Q: The target is a DUF4287 domain-containing protein from the FCB group, possibly just one domain of it, and the binder is an antibody Fv.

Target: MDPLSMEKAMLNNMFEKTGKNIEDWLVLINSCNFFKHGEIVKYLKTKYSLTHGYANLIARKYLANN

Starting design: VH: QVQLQESGPGLVKPSETLSLTCTVSGGSISSGDYEYGWIRQPPGKGLEWIGSIDDSGTTNYNPSLKSRVTISVDTSKNQFSLKMNSMTAADTAVYYCAREDNDLVRYSGYWVEVGFYYWGQGTLVTVSS VL: QSALTQPPSVSGAPGQRVAISCTGSSANIGTFYGVHWYQQLPRTAPKLLIYGNMFRPSGVPDRFSGSQSGTSASLVITGLQPEDEADYFCQSYDDSLDAAVFGTGTKVTVL

Predicted structure:
């Protein structure tokens, strides 16, 4: 499976796997004023117990928009 | 370019603590979006990830080793370190430090995990009974 | 915790094709985390050969290719060369363990 298809599958499963869709995660992260990938990943894994793959995807999507 | 080099004792007594340091040259630990890891390989065996530390100081550890492993970073020396308590003969291995380069890859509007692109030469640690 | 399963060895004559399987689970390869492959020549550190299932770093010949389907991945070497004799390891991330996981390793022998 290519990386684009993998990302699409994760986005499609995100609500089931994490409890929020990508848009809701981005709103949440935006309120926290992070600007480094590692800060966002640490926050998501420690506070919301997200898996590594989902924390990284959310962080990348947030930083790509900013 | 970026180079990683392990340093530390090659011989450790049973029950004692292993302490290894990885020195990074040709780049700064505090710059970029990098993860720095420790991986070991018992002689004639496969690779085992021990743990990693990122640019914000966040660690992640192999669950089977977590109770006795500490990874840390010293940005003033551009180094990251491994401490592993309660060493046994089963811990005899070549220990590698390595770096993942997450900022090297962007394809068609998404990021691709690269894995460990830069590796040290490895250092053999023998636990003598 | 589980390693990813690889055949212990494969062999081929120069010029032939060999394939190395990497079998995991829905917790690792099946989670859409990319599979990486490393080549380890005798007495050297591993070298990144393939990342994200199928991408080659600069300097890796196109006779090396990777793919992923379901919970398994494959490394294919075409045009096998004597210098390809090495150990090969796959690597993924296991979400249930929150850990990087390596394959058991495959020795490639060139006959």
């Amino acid at each position: 499976m290519d990386p684009l298809s993998m990302e699409k599958a994760m986005l499609n499963n995100m609500f089931e796997k994490t409890g929020k869709n990508i848009e809701d995660w981005l709103v949440l992260i935006n309120s926290c004023n992070f600007f480094k990938h590692g800060e966002i990943v640490k926050y998501l894994k420690t506070k919301y117990s997200l898996t590594h793959g989902y924390a990284n995807l959310i962080a990348r999507k947030y930083l790509a928009n900013n | 370019q970026v180079q990683l080099q392990e340093s530390g004792p090659g011989l450790v007594k049973p029950s004692e603590t292993l302490s290894l340091t990885c020195t990074v040259s040709g780049g700064s630990i505090s710059s970029g979006d990098y993860e720095y890891g420790w991986i070991r390989q018992p002689p004639g065996k496969g690779l085992e990830w021990i743990g990693s530390i990122d640019d914000s100081g966040t660690t992640n550890y192999n669950p089977s080793l977590k109770s006795r492993v500490t990874i840390s970073v010293d940005t003033s020396k551009n180094q990251f370190s491994l401490k592993m308590n309660s060493m046994t003969a089963a811990d005899t291995a070549v220990y590698y430090c390595a770096r993942e380069d997450n900022d090297l890859v962007r394809y068609s509007g998404y990021w691709v995990e690269v894995g460990f692109y830069y590796w040290g030469q490895g250092t053999l640690v023998t636990v003598s009974s | 915790q589980s390693a990813l399963t690889q055949p212990p060895s494969v062999s081929g004559a120069p010029g032939q094709r060999v394939a190395i399987s990497c079998t995991g689970s829905s917790a690792n390869i099946g989670t859409f985390y990319g599979v990486h492959w490393y080549q380890q020549l005798p007495r050297t550190a591993p070298k990144l050969l393939i990342y994200g299932n199928m991408f080659r770093p600069s300097g890796v010949p196109d006779r090396f290719s990777g793919s992923q389907s379901g919970t398994s991945a494959s490394l294919v070497i075409t045009g096998l060369q004597p210098e390809d004799e090495a150990d090969y390891f796959c690597q993924s991330y296991d979400d249930s363990l929150d850990a990087a996981v390596f394959g058991t390793g495959t020795k490639v022998t060139v006959l």

How does this design sit?

A: The structures and binding outcomes here are all computed, and none is measured. Binder residues are marked HC (heavy chain) or LC (light chain), and numbering runs sequentially along each chain.

The target site is mostly helical. In CDR-H3, HC Tyr110 and Val112 cover the target's Pro3, while HC Trp111 and Glu113 meet its Arg60. LC Phe32 lies against target Met6 and Met10, and LC Asn53 and Gln68 hydrogen-bond to the backbone of target Met1. CDR-L3 reaches the target's Lys45, Thr51 and His52.

Q: What does HC G109S do to the starting design?

A: Predicted binding is unchanged. This CDR-H3 glycine has no regular partner, and serine only grazes target Lys61. LC Asp95 gains a hydrogen bond to the backbone of target His52, to no evident benefit. The starting design remains the current lead.

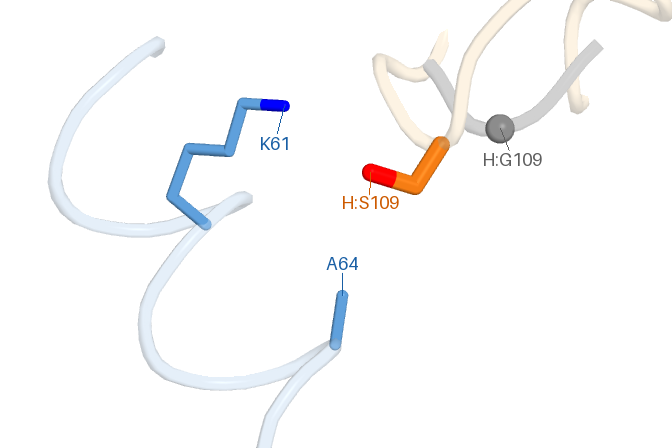
HC G109S near target Lys61 and Ala64, with the old side chain gray, the new one orange and target residues blue. Only one of the repeated predictions is pictured each time, with dashes for its possible hydrogen bonds; some don't hold up in repeat predictions, and the text doesn't count them.

Q: What about HC Y110W + V112Y, in the same loop?

A: The pair is predicted to be harmless, and is not kept. Tryptophan preserves the contacts with target Pro3 and Leu4 and adds Glu7, while tyrosine replaces valine against Pro3. LC Gln68 loses its hydrogen bonds to target Met1, so gains and losses may cancel.

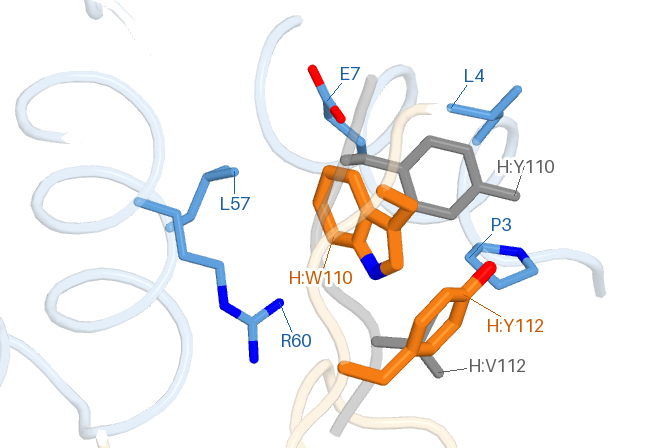
HC Y110W + V112Y with target Pro3, Leu4 and Glu7.

Q: And LC F32Y, in CDR-L1?

A: This mutant is predicted to bind about as well as the current lead, which stays. The ring still rests on target Met6 and Met10 and now also reaches Gly53. Methionines suit either aromatic ring, and the hydroxyl seems to add little.

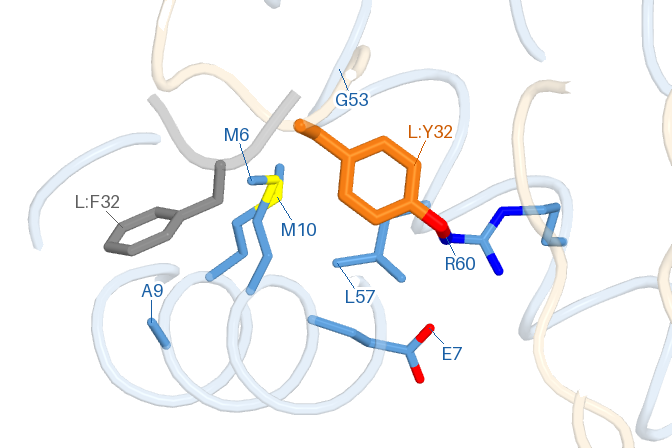
LC F32Y with target Met6, Met10 and Gly53.

Q: How does HC T58V fare?

A: It comes out level in the prediction and is set aside. Valine has much the same shape as this CDR-H2 threonine and leans on target Lys42 just as it does, which suggests the hydroxyl is dispensable. The bond from LC Asp95 to the target His52 backbone appears here too.

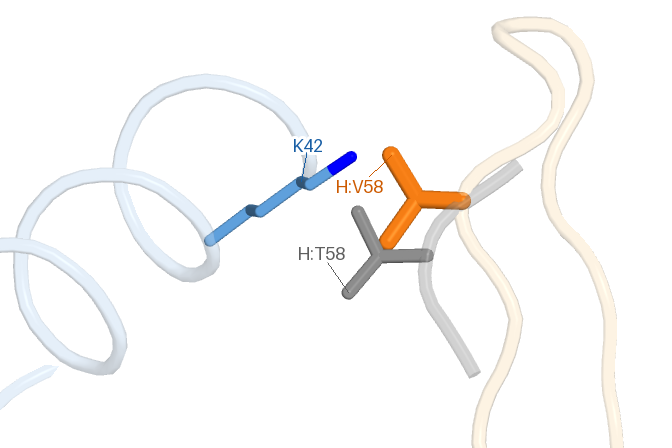
HC T58V beside target Lys42.

Q: What happens with HC S56D + Y110V?

A: Predicted binding is unchanged, as is the current lead. In CDR-H2, HC Ser56 has no lasting contact, whereas aspartate forms a salt bridge with target Lys42. Valine keeps tyrosine's contacts with target Pro3 and Leu4 and adds Glu7. Exposed salt bridges often gain little over contact with water, though the swaps could also offset each other.

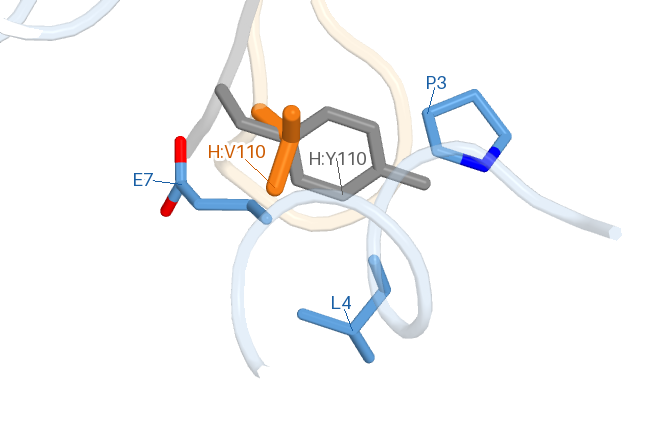
HC Y110V with target Pro3, Leu4 and Glu7.

Q: And HC Y110W alone?

A: The swap is predicted to be harmless but no help, so it is dropped. Tryptophan covers target Pro3 and Leu4 as tyrosine does. Taken with the valine mutant, this suggests the patch accepts hydrophobic side chains of quite different sizes.

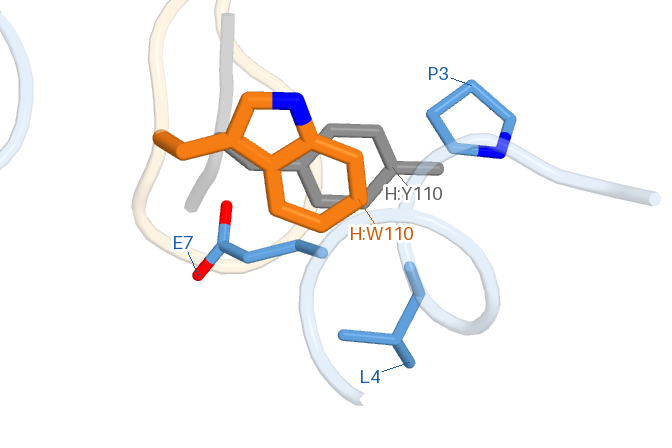
HC Y110W with target Pro3, Leu4 and Glu7.

Q: What does HC D55P + LC D95T do?

A: Predicted binding is weaker, and the current lead stands. In that design, HC Asp55 of CDR-H2 brushes target Lys36, and LC Asp95 of CDR-L3 rests against target Thr51. The mutant cannot be placed reliably, so its contacts offer no explanation. Proline may constrain the loop, but either swap could be responsible.

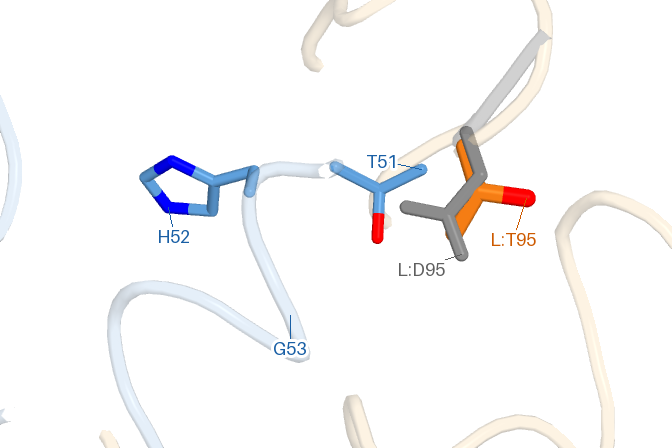
LC D95T laid onto the earlier design's pose, near target Thr51, His52 and Gly53.

Q: What about HC E113Q + LC G34K?

A: This mutant comes out behind in the prediction and is discarded. HC Glu113 makes a salt bridge with target Arg60, which neutral glutamine cannot do. Lysine puts a long, charged side chain in CDR-L1, where glycine just skims target Met6. Either change could be costly, but the mutant's position on the target is too uncertain to say.

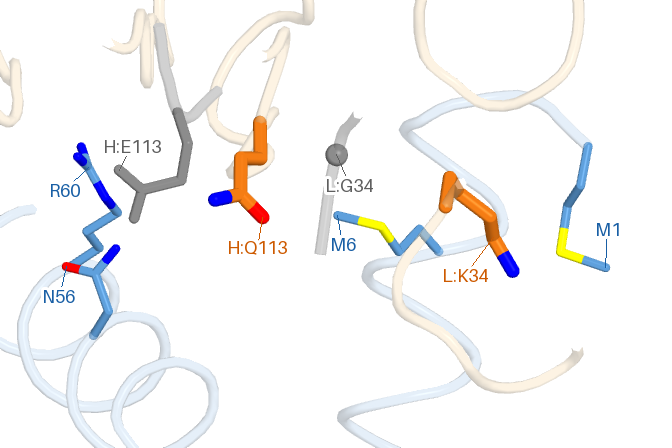
HC E113Q + LC G34K with target Met1, Met6, Asn56 and Arg60.

Q: How does LC Y93F compare?

A: It is predicted to bind about equally well, and is not carried forward. Both rings lie against target His52, so this CDR-L3 contact probably depends on the ring more than the hydroxyl.

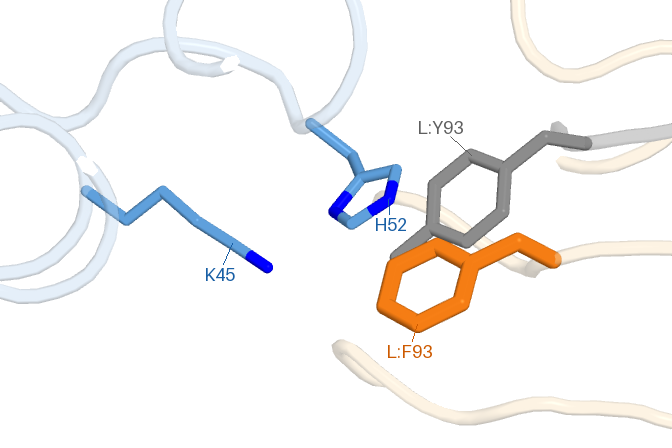
LC Y93F with target Lys45 and His52.

Q: And HC E35K + W111Y?

A: Predicted binding is improved, and this mutant becomes the current lead. In CDR-H1, HC Glu35 has no consistent partner, while lysine lightly touches target His52 and Asn56. HC Trp111 rests only on target Arg60, but tyrosine also lies against Asn56 and Leu57, and its backbone hydrogen-bonds to target Glu7.

Elsewhere, HC Asp55 now bonds through its backbone to target Lys36, and through its side chain to the backbone of target His37 and Gly38. The smaller ring may let the heavy chain settle more closely, though the credit cannot be divided between the swaps.

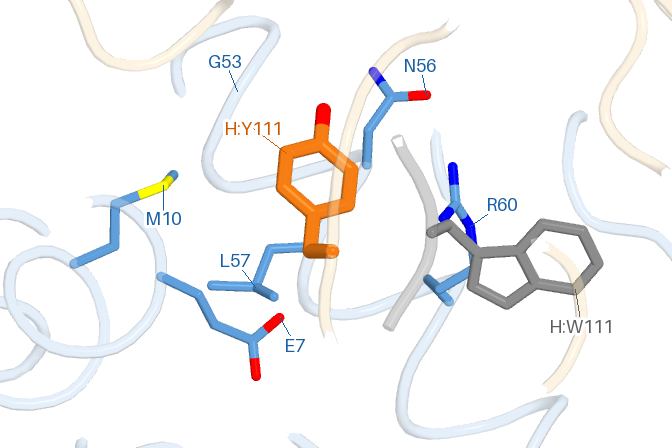
HC W111Y with target Glu7, Asn56, Leu57 and Arg60.

Q: What does LC G34Y do on that background?

A: It is predicted to be harmful, so glycine stays. Tyrosine turns a faint contact with target Met6 into fuller ones with Pro3 and Met6. However, LC Phe32 leaves target Met1, Met6 and Ala9 and meets Tyr54. New hydrogen bonds, from HC Glu113 to target Asn56 and from LC Tyr33 to the target Gly53 backbone, do not make up the difference. A bulky side chain here probably displaces CDR-L1, which would also fit the lysine mutant.

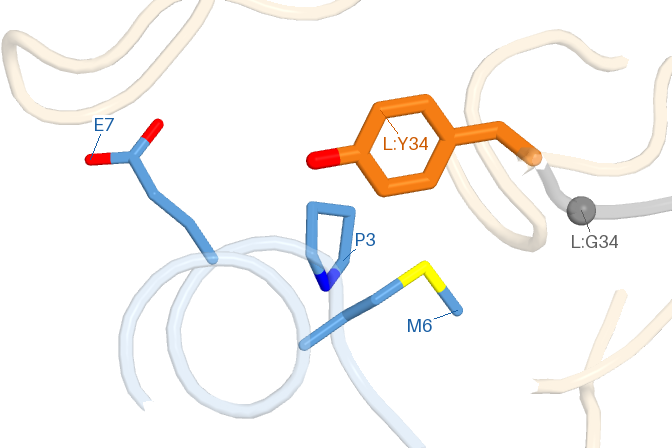
LC G34Y with target Pro3, Met6 and Glu7.

Q: What about its neighbour, LC Y33N?

A: This mutant comes out ahead in the prediction and takes over as the current lead. Tyrosine lies against target His52, whereas asparagine hydrogen-bonds to the backbone of target Gly53. HC Glu113 now nestles against His52 and hydrogen-bonds to it. The small amide seems to suit the exposed backbone while leaving the histidine free for a polar partner.

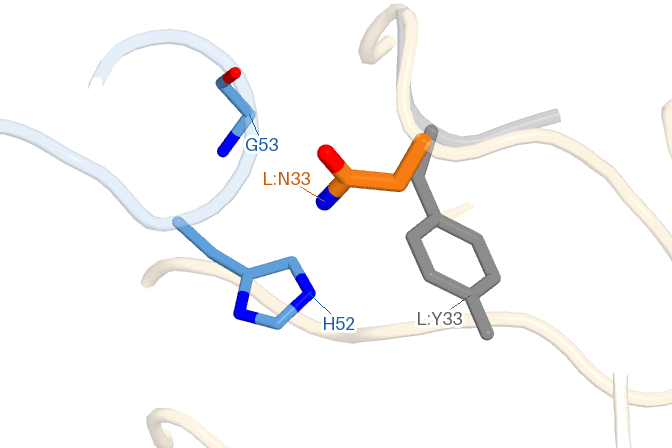
LC Y33N with target His52 and Gly53.

Q: How does LC N53L fare, in CDR-L2?

A: It is predicted to bind worse, and asparagine is retained. Leucine touches target Met6 but cannot make asparagine's hydrogen bond to the backbone of target Met1. The framework residue LC Gln68 loses its bonds to Met1 as well. Those also vanish in HC Y110W + V112Y without a net penalty, so the asparagine's own bond may be the more important loss.

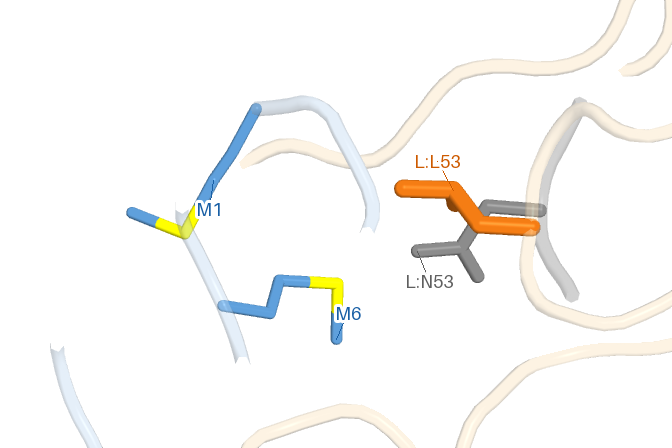
LC N53L with target Met1 and Met6.

Q: And HC D55R + LC F55Y?

A: Predicted binding is much weaker, and neither swap is kept. Arginine loses the aspartate's hydrogen bonds to target Lys36, His37 and Gly38 and finds no stable replacement. HC Ser56 also comes away from Gly38. In CDR-L2, tyrosine stays against target Pro3 as phenylalanine does.

Target His37 and Gly38 begin a helix, where free backbone NH groups favor a short, negatively charged partner. Arginine is therefore the likelier cause, although the swaps are not separated.

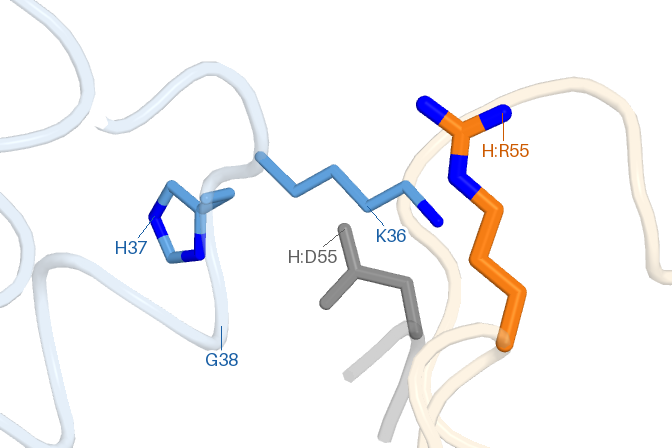
HC D55R with target Lys36, His37 and Gly38.

Q: What does LC F55L do?

A: Predicted binding is stronger, making this the current lead. Leucine keeps the ring's contact with target Pro3, and LC Asn53 gains a contact with target Met6. The smaller side chain may let CDR-L2 fit more snugly, though the contacts change too little to be sure.

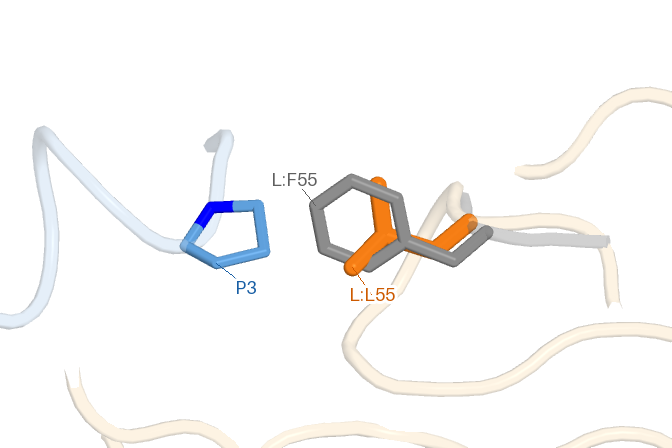
LC F55L beside target Pro3.

Q: Which design is best overall?

A: The one carrying HC E35K + W111Y together with LC Y33N + F55L. It is predicted to bind far better than the starting design, and its interface is modelled with confidence.

Final design: VH: QVQLQESGPGLVKPSETLSLTCTVSGGSISSGDYKYGWIRQPPGKGLEWIGSIDDSGTTNYNPSLKSRVTISVDTSKNQFSLKMNSMTAADTAVYYCAREDNDLVRYSGYYVEVGFYYWGQGTLVTVSS VL: QSALTQPPSVSGAPGQRVAISCTGSSANIGTFNGVHWYQQLPRTAPKLLIYGNMLRPSGVPDRFSGSQSGTSASLVITGLQPEDEADYFCQSYDDSLDAAVFGTGTKVTVL

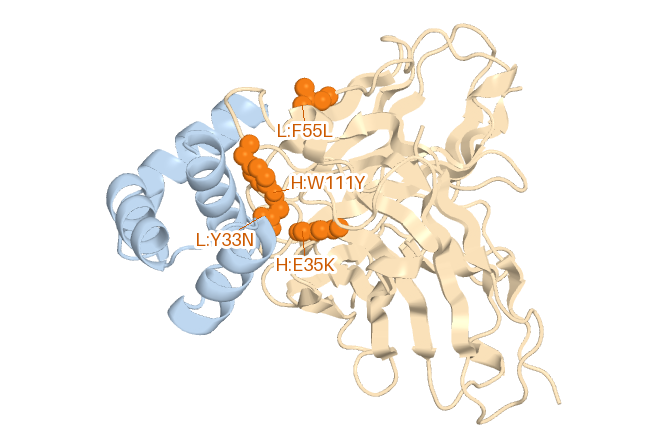
The whole final complex, with the target pale blue, the binder pale orange and the side chains that differ from the start as orange spheres.

Q: What does this target want from a binder?

A: The predictions favor well-placed hydrogen bonds to its backbone: HC Asp55 at target His37 and Gly38, LC Asn33 at target Gly53, and LC Asn53 at target Met1. Short polar side chains suit all of these sites.

They also favor hydrophobic cover of moderate size. That means LC Leu55 on target Pro3, an aromatic LC residue 32 on the target's methionines, and HC Tyr111, which arrives with HC Lys35, across target Asn56, Leu57 and Arg60. Acidic residues complete the final interface, with HC Glu113 at target His52, HC Asp33 at target Arg60 and LC Asp98 at target Lys45.

HC positions 58, 109 and 110 and LC position 93 tolerate the swaps tried without a predicted gain. The predictions argue against bulk at LC Gly34, a nonpolar replacement for LC Asn53 and, from paired swaps only, proline or arginine in place of HC Asp55. Extra contact is a poor trade when it disturbs a neighbour's fit or costs a well-placed hydrogen bond.